Changing a minibinder against a STAS domain protein

The binder covers a mostly helical patch on a STAS domain-containing protein from Amycolatopsis magusensis. Along this patch, serines and leucines lie among charged side chains, and the neighboring loops add valines and alanines.

Target sequence: MDATPPLLTVASRLLGDTVRLISVCGEVDVTTGPQLDSALAQAWTPPSPCALLVDLGNTTFFGSSGLRCLLTADHEARTHGATFGVCNPSRPALRALKAAALDGVFPLYTTTSAALAHHTP

Starting binder, 67 residues: SKEELREQIKSLERPSRLMDRINPLVLAEMREAGFSKEEVEEVDRKLREQSKRNKEEIKRLKEELAQ

Computed backbone of the complex, before any changes:
């Protein structure tokens, strides 16, 4: 077996037709950032959610490209009349978010369940 | 209402400023990772286009507020 595992895995789930939960696993850097951008852009595929949540719990690296992806996604959510939030950040993701002051731009939840409770109608 | 417009403008201005500070860091990371000059220039172009659209949106809202 000589397969190389991917550096980034992004999963998308639509919960109750209202909340899109994007789960990010691995490294978010300039090489993988376009993959995350694409997944976030596709979050609005019908049925369109009223909230987009990004779970960063399994991220092992989160750099400037990741921060840009989140700011772009927050802006796009506003154009769709939806809310945006980040939940369950790993230590690297939390450090990056706080260093760039993004925790003052959109909600940041310690757990995914707290985020879901706030964003589920 | 004018209060809703003021809040909308504030909600767009701070992320726009943060994006402008972060974008150069993305380009620097690309160069350190060995991306070609052409690849960096294409990303730079896309980031500049997005920044321009963001600022035009804010400008439009400020003009609406001042009517």
């Amino acid at each position: 077996m000589d397969a190389t595992p991917p550096l980034l895995t992004v999963a998308s789930r639509l919960l109750g037709d209202t909340v899109r939960l994007i789960s990010v696993c691995g490294e978010v850097d300039v090489t993988t950032g376009p993959q995350l951008d694409s997944a976030l852009a596709q979050a609005w595929t019908p049925p369109s959610p009223c909230a987009l949540l990004v779970d960063l719990g399994n991220t092992t690296f989160f750099g400037s490209s990741g921060l840009r992806c989140l700011l772009t996604a927050d802006h796009e959510a506003r154009t769709h009349g939806a809310t945006f939030g980040v939940c369950n950040p790993s230590r690297p993701a939390l450090r990056a978010l706080k260093a760039a002051a993004l925790d003052g731009v959109f909600p940041l939840y310690t757990t995914t369940s707290a985020a879901l409770a706030h964003h589920t109608p | 209402s004018k209060e809703e417009l003021r809040e909308q403008i504030k909600s767009l201005e701070r992320p726009s400023r943060l994006m402008d500070r972060i974008n150069p860091l993305v380009l620097a990371e690309m160069r350190e990772a060995g991306f070609s000059k052409e690849e960096v220039e294409e990303v730079d172009r896309k980031l500049r286009e997005q920044s321009k659209r963001n600022k035009e949106e804010i400008k439009r809202l400020k003009e609406e507020l001042a009517q």

The binder's first helix lies along target S64, R68, L71 and R78, and reaches the target's loop residues V30 and V105. A binder loop and the second helix add further contacts. All structures and outcomes here come from a prediction model, and real binding may differ. Each variant is built on and compared with the best design so far, called the template. Changes are always in the binder.

1. The first variant changes R to M at position 14, M to I at 19, I to A at 22 and A to I at 33. In the template, R14 rests on target V105, M19 on target R68 and L71, and I22 on target S64, while A33 grazes target V30. By the model, the variant is far less likely to bind. It has no reliable pose. Shortening side chains in the middle of the interface may contribute, but no single change can be blamed.

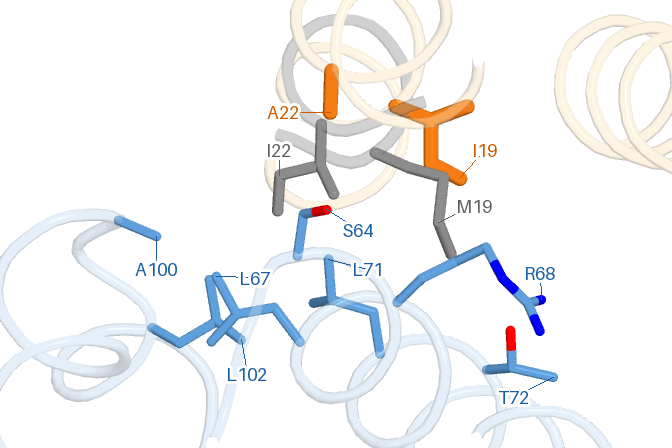
M19I and I22A, laid onto the template's pose near target S64, R68 and L71, with old side chains gray, new ones orange and target residues blue. These views use one predicted model apiece and draw its polar contacts as dashes; the text counts only contacts that most of the models share.

2. Next come L to V at position 18, E to H at 29 and M to K at 30. L18 brushes target L71, L102, V105 and their neighbors. E29 hydrogen-bonds to target S64, and both E29 and M30 touch target V30. This variant scores far below the template, and the model cannot place it with confidence. Disturbing the hydrogen bond and putting a charge beside a valine are both plausible costs.

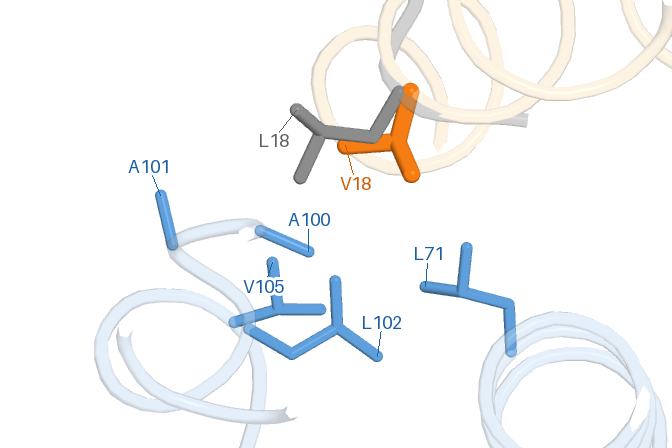
L18V, laid onto the template's pose near target L71, L102 and V105.

3. L to I at position 18 alters only the branching of the side chain that brushes target L71, L102 and V105. The change is predicted to be helpful, and the variant becomes the template. I18 settles against target L102, and binder R14 gains a hydrogen bond to the backbone of target G104. The new shape probably fits this nonpolar spot more closely in the present pose.

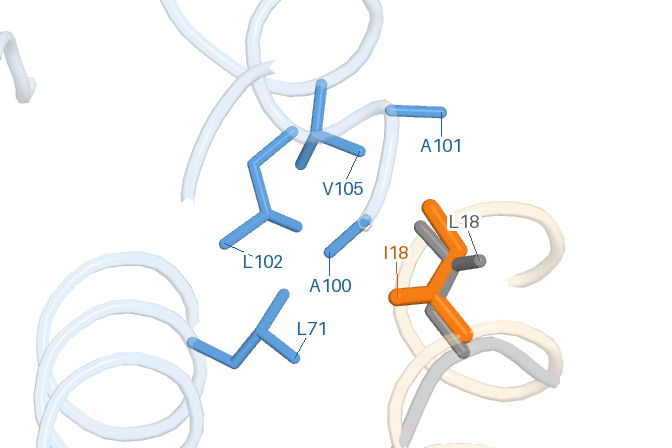
L18I beside target L71, L102 and V105.

4. This variant combines S to W at position 11, P to F at 15 and N to D at 23. S11 hydrogen-bonds to target R78, P15 touches target V105, and N23 just reaches target R68. It outperforms the template in silico, so all three changes are kept. W11 lies against target D74, H75 and R78, F15 covers target L71 and H75, and D23 forms a salt bridge with target R68. Binder I18 shifts from target L102 to V105, and binder R21 bonds to the backbone of target A100. More buried surface, a matched charge and the removal of a helix-straining proline could each contribute.

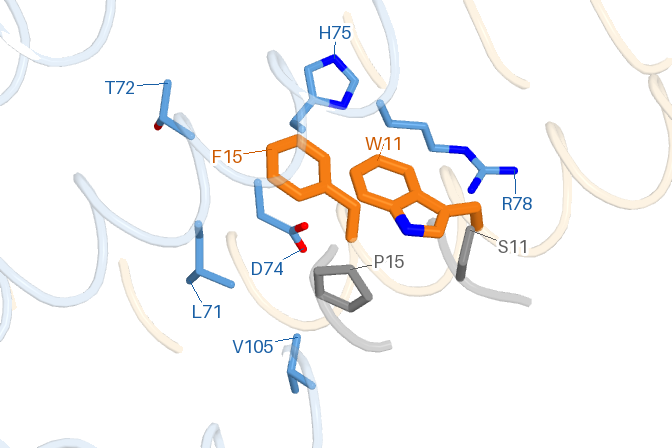
P15F and S11W with target L71, D74, H75 and R78.

5. L to Y at position 12 replaces a side chain that only skims target H75. The variant scores level with the template, which is retained. Y12 does lie against target H75, but a contact at the rim of the site apparently adds little.

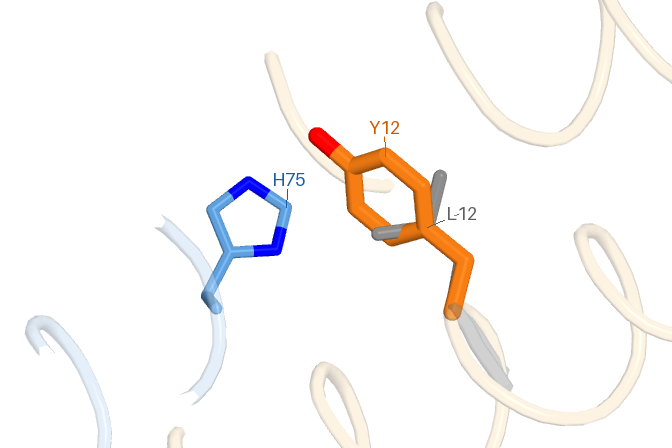
L12Y next to target H75.

6. Here the changes are M to A at position 19, I to V at 22 and V to I at 26. M19 and I22 both rest on target R68 and L71, and V26 on target S64 and R68. The variant underperforms in silico and is dropped. V22 touches target S64 and R68, and I26 extends to target S65, but A19 hardly reaches the target. The space left by methionine is a likely cost, though that change is not tested alone.

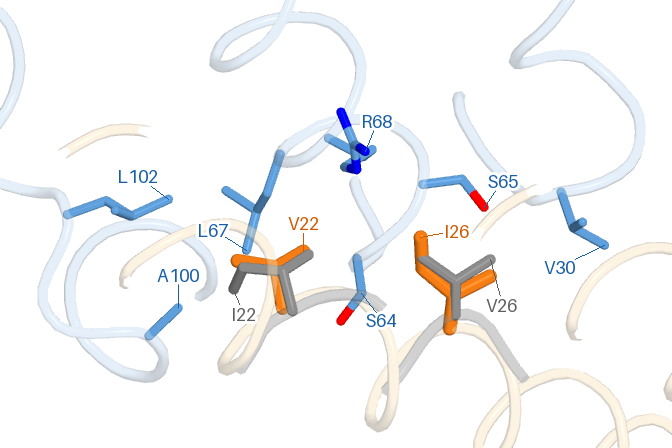
I22V and V26I with target S64, S65, L67 and R68.

7. I to V at position 22 and V to I at 26 now come with I to L at 18 and Q to K at 50. I18 touches target L71 and V105, I22 target R68 and L71, and V26 target S64 and R68. Q50 hydrogen-bonds to target R68. By the model, this variant is more likely to bind, and it becomes the template. L18, the starting residue again, keeps the contacts of I18. V22 nestles among target S64, L67, R68 and L71, and I26 adds target S65. Binder F15 and M19 reach target T72, and binder R14 pairs with target D74. K50 sits near the like charge of target R68, which does not explain a gain. The contrast with variant 6 suggests that M19 matters, although positions 18 and 50 also differ.

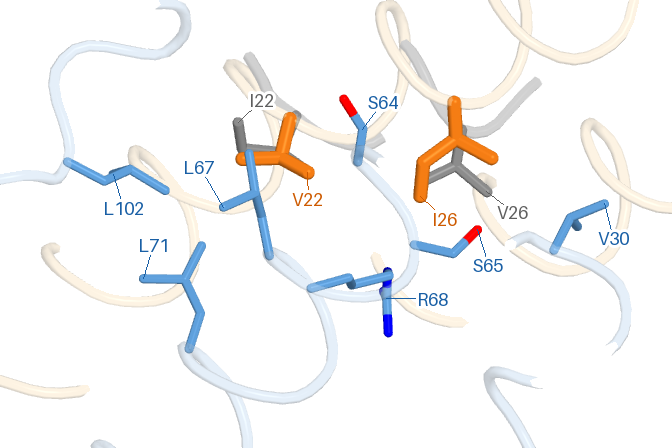
I22V and V26I with target S64, S65, L67, R68 and L71.

8. The next changes are R to L at position 21, E to K at 29 and L to M at 47. R21 hydrogen-bonds to the backbone of target A100 and A101, E29 bonds to both the backbone and side chain of target S64, and L47 leans on target R68. The set is predicted to be very harmful, and no dependable pose emerges. Leucine's side chain cannot donate hydrogen bonds and lysine's cannot accept them, so two polar anchors are probably lost together.

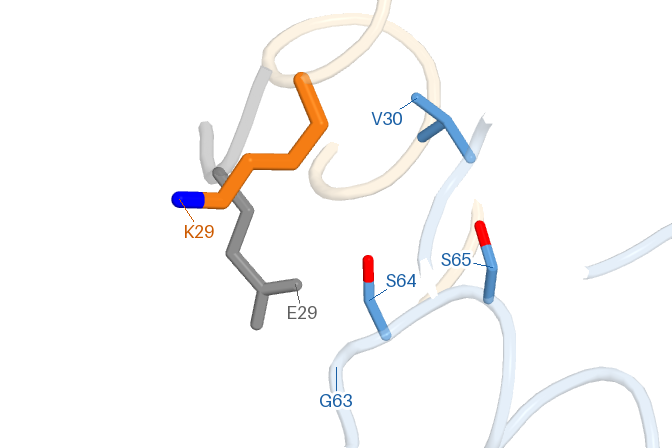
E29K near target V30, G63, S64 and S65.

9. This variant has M to F at position 19, L to E at 25, F to W at 35 and V to I at 43. M19 spans target R68, L71 and T72, L25 grazes target S64 and A100, and F35 and V43 rest on target V30. It scores far below the template, with no trustworthy placement. Three side chains become bulkier where the surfaces already meet, so crowding is one possible cause.

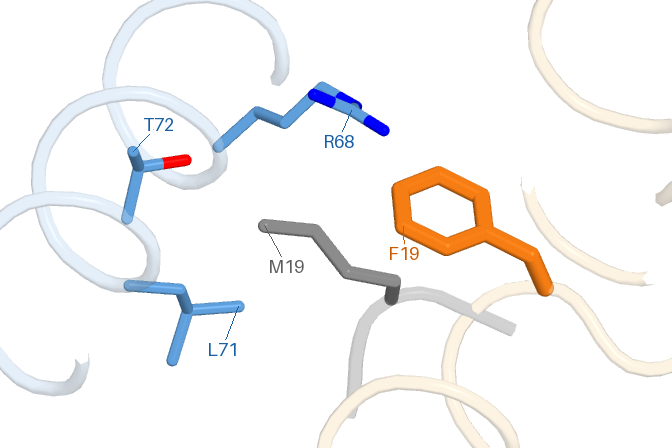
M19F, laid onto the template's pose near target R68, L71 and T72.

10. F to Y at position 15 is joined by L to S at 25, I to F at 26 and V to F at 43. F15 covers target L71, T72 and H75, L25 skims target S64 and A100, I26 lies on target S64, S65 and R68, and V43 meets target V30. The model finds binding much less likely and settles on no firm pose. Rigid rings may be too large for the spaces that I26 and V43 fill.

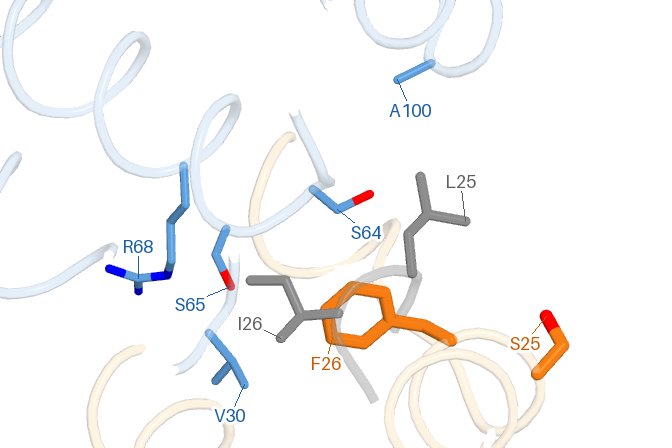
I26F and L25S, laid onto the template's pose near target S64, S65, R68 and A100.

11. M to R at position 19 is tried alone, replacing the side chain that spans target R68, L71 and T72. The change is predicted to be harmful. R19 still lies against target R68, but brings a positive charge beside it and no longer covers target L71 or T72. Together with variant 6, this suggests that the position needs both length and nonpolar character.

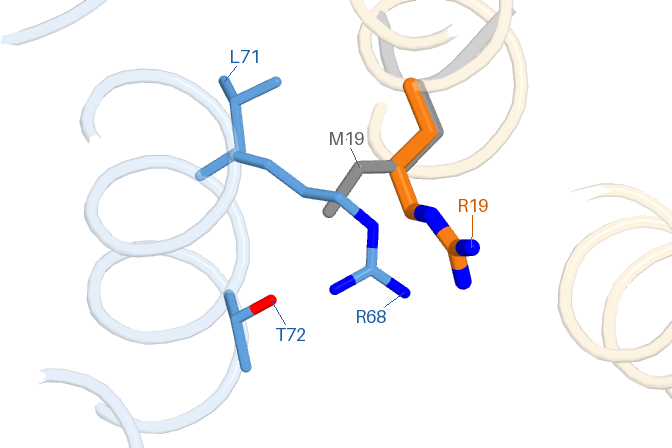
M19R with target R68, L71 and T72.

12. The changes are F to T at position 15, L to F at 18 and I to Q at 26. F15 and L18 share target L71, with L18 also on target V105, while I26 covers target S64, S65 and R68. The variant underperforms badly in silico, and its position on the target is uncertain. Two nonpolar contacts turn polar and a third grows bulkier, any of which could spoil the fit.

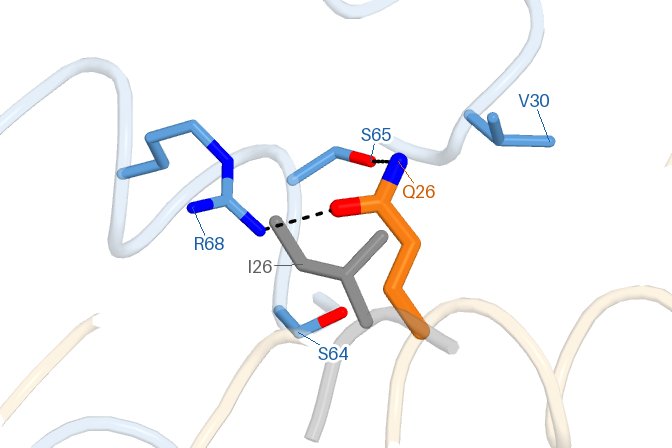
I26Q near target S64, S65 and R68.

13. This variant carries F to D at position 15, R to Y at 21, M to I at 30 and F to Y at 35. F15 lies over target L71, T72 and H75, R21 holds the backbone of target A100 and A101, and M30 and F35 touch target V30. It scores far below the template. D15 forms a salt bridge with target R78, but sits near the like charge of target D74 and leaves L71 and T72. Y21 keeps the bond to target A100 but not A101. I30 and Y35 stay on target V30, and Y35 adds a hydrogen bond to target T31. The new polar contacts seem a poor trade for the lost aromatic cover.

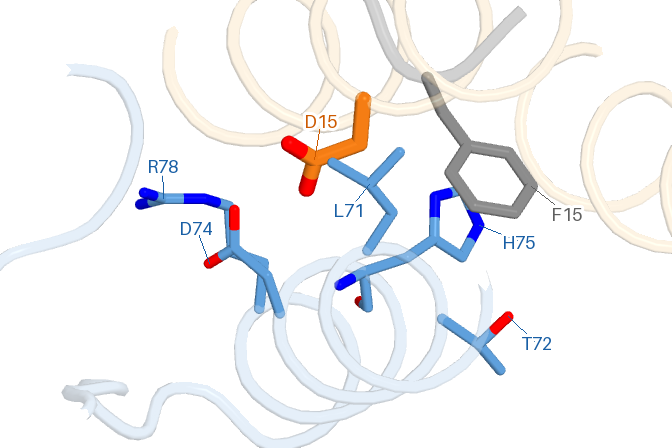
F15D with target L71, D74, H75 and R78.

14. Next are I to Q at position 26, E to Q at 29 and M to L at 30. I26 rests on target S64, S65 and R68, E29 hydrogen-bonds to target S64, and M30 touches target V30. The combination is predicted to be very harmful and yields no convincing pose. Glutamine at 26 is shared with variant 12, which makes it a suspect, though the neutral amide at 29 may also hold the serine less well.

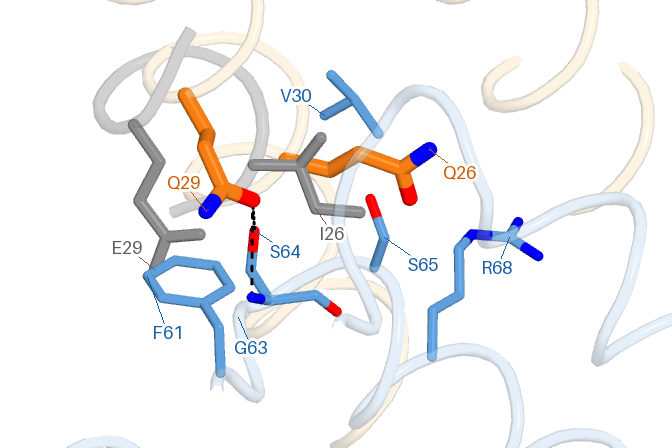
I26Q and E29Q near target V30, G63, S64, S65 and R68.

15. V to I at position 22, I to L at 26 and L to I at 47 keep all three sites nonpolar. Each template residue touches target R68, with V22 and I26 also on target S64. By the model, the variant is far less likely to bind. I22 adds target L102, but L26 turns from target R68 toward V30, and I47 only grazes target R68. Binder M19 loses target T72, and binder V43 loses target V30. Looser packing around the arginine may be responsible, which would mean shape matters even among similar residues.

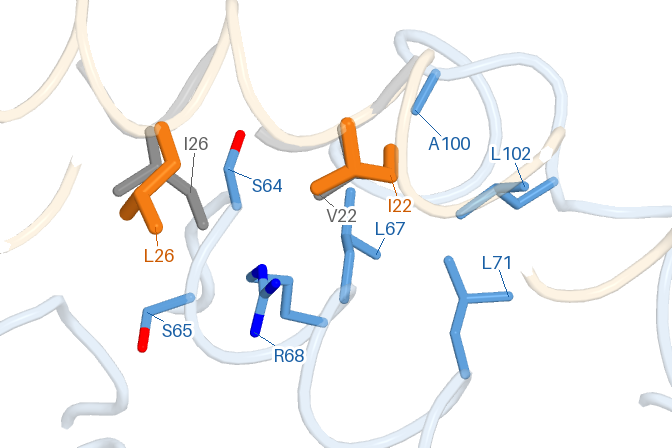
V22I and I26L with target S64, S65, R68 and L102.

16. E to R at position 7 reverses the charge of a residue that forms a salt bridge with target R78. The change is predicted to be harmless but brings no gain, so the template stays. R7 makes no lasting contact with the target. The bridge lies at the edge of the site, where water probably competes with it.

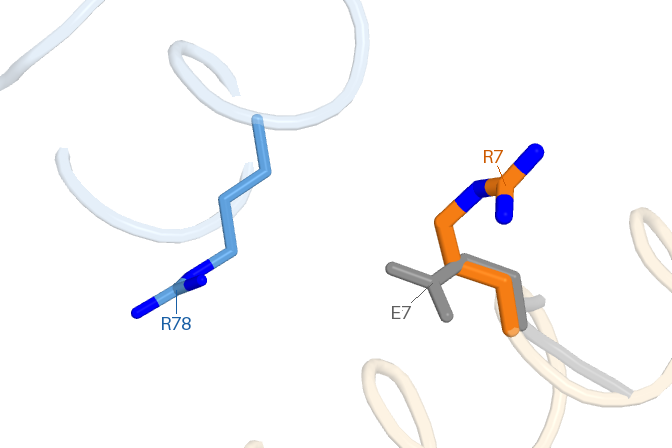
E7R near target R78.

17. This variant changes R to W at position 14, L to F at 25 and F to L at 35. R14 pairs with target D74 and hydrogen-bonds to the backbone of target V105, L25 grazes target S64 and A100, and F35 rests on target V30. It scores far below the template. W14 touches target V105 but makes neither polar link, F25 only skims target S64, and L35 scarcely reaches target V30. Binder V22 also loses target L71, and binder V43 loses target V30. The interface appears to loosen at both ends.

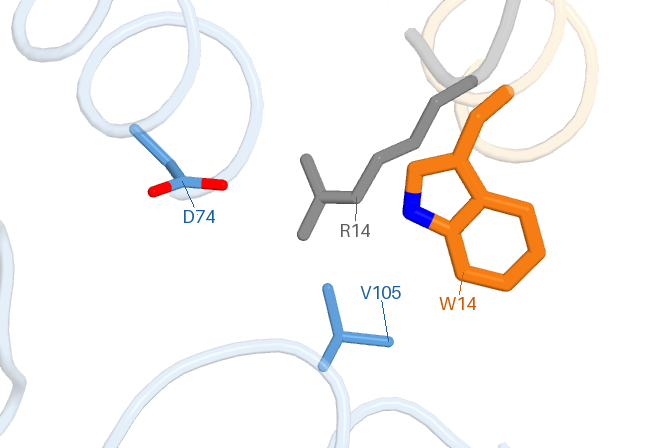
R14W with target D74 and V105.

The best design is variant 7, which scores far above the starting binder and has a confidently predicted interface. It differs from the start by S11W, P15F, I22V, N23D, V26I and Q50K.

Its sequence is: SKEELREQIKWLERFSRLMDRVDPLILAEMREAGFSKEEVEEVDRKLREKSKRNKEEIKRLKEELAQ

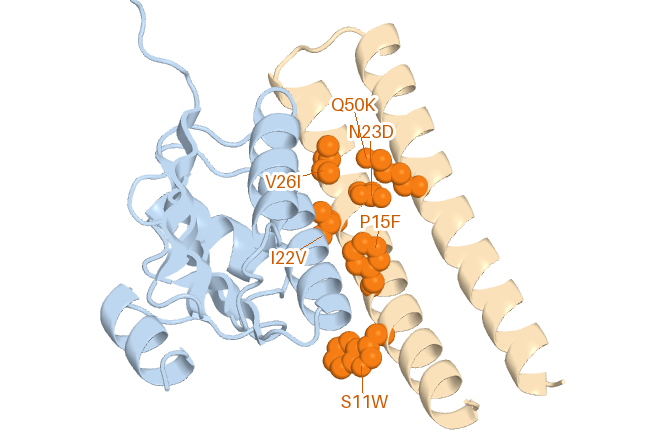
The whole final complex, with the target pale blue, the binder pale orange and the side chains that differ from the start as orange spheres.

The predictions favor a closely fitted nonpolar stripe along the binder's first helix, facing target S64 through H75. It has an aromatic ring at 15, leucine or isoleucine at 18, a long uncharged side chain at 19, and valine at 22 paired with isoleucine at 26. Beside it, binder W11 lies on target R78, binder L47 on target R68, and binder M30, F35 and V43 on target V30.

The favored designs surround this stripe with polar anchors: arginine at 14 for target D74, arginine at 21 for the backbone of target A100 and A101, aspartate at 23 for target R68, and glutamate at 29 for target S64. Most of these were changed only in groups, so their individual worth is uncertain. Binder positions 7 and 12 tolerate the changes tried. The predictions argue most directly against a positive charge at 19. More tentatively, they argue against small or polar residues at 15, shortening 19, bulky rings at 18, 19 or 26, glutamine at 26, and giving up the anchors at 14, 21 and 29.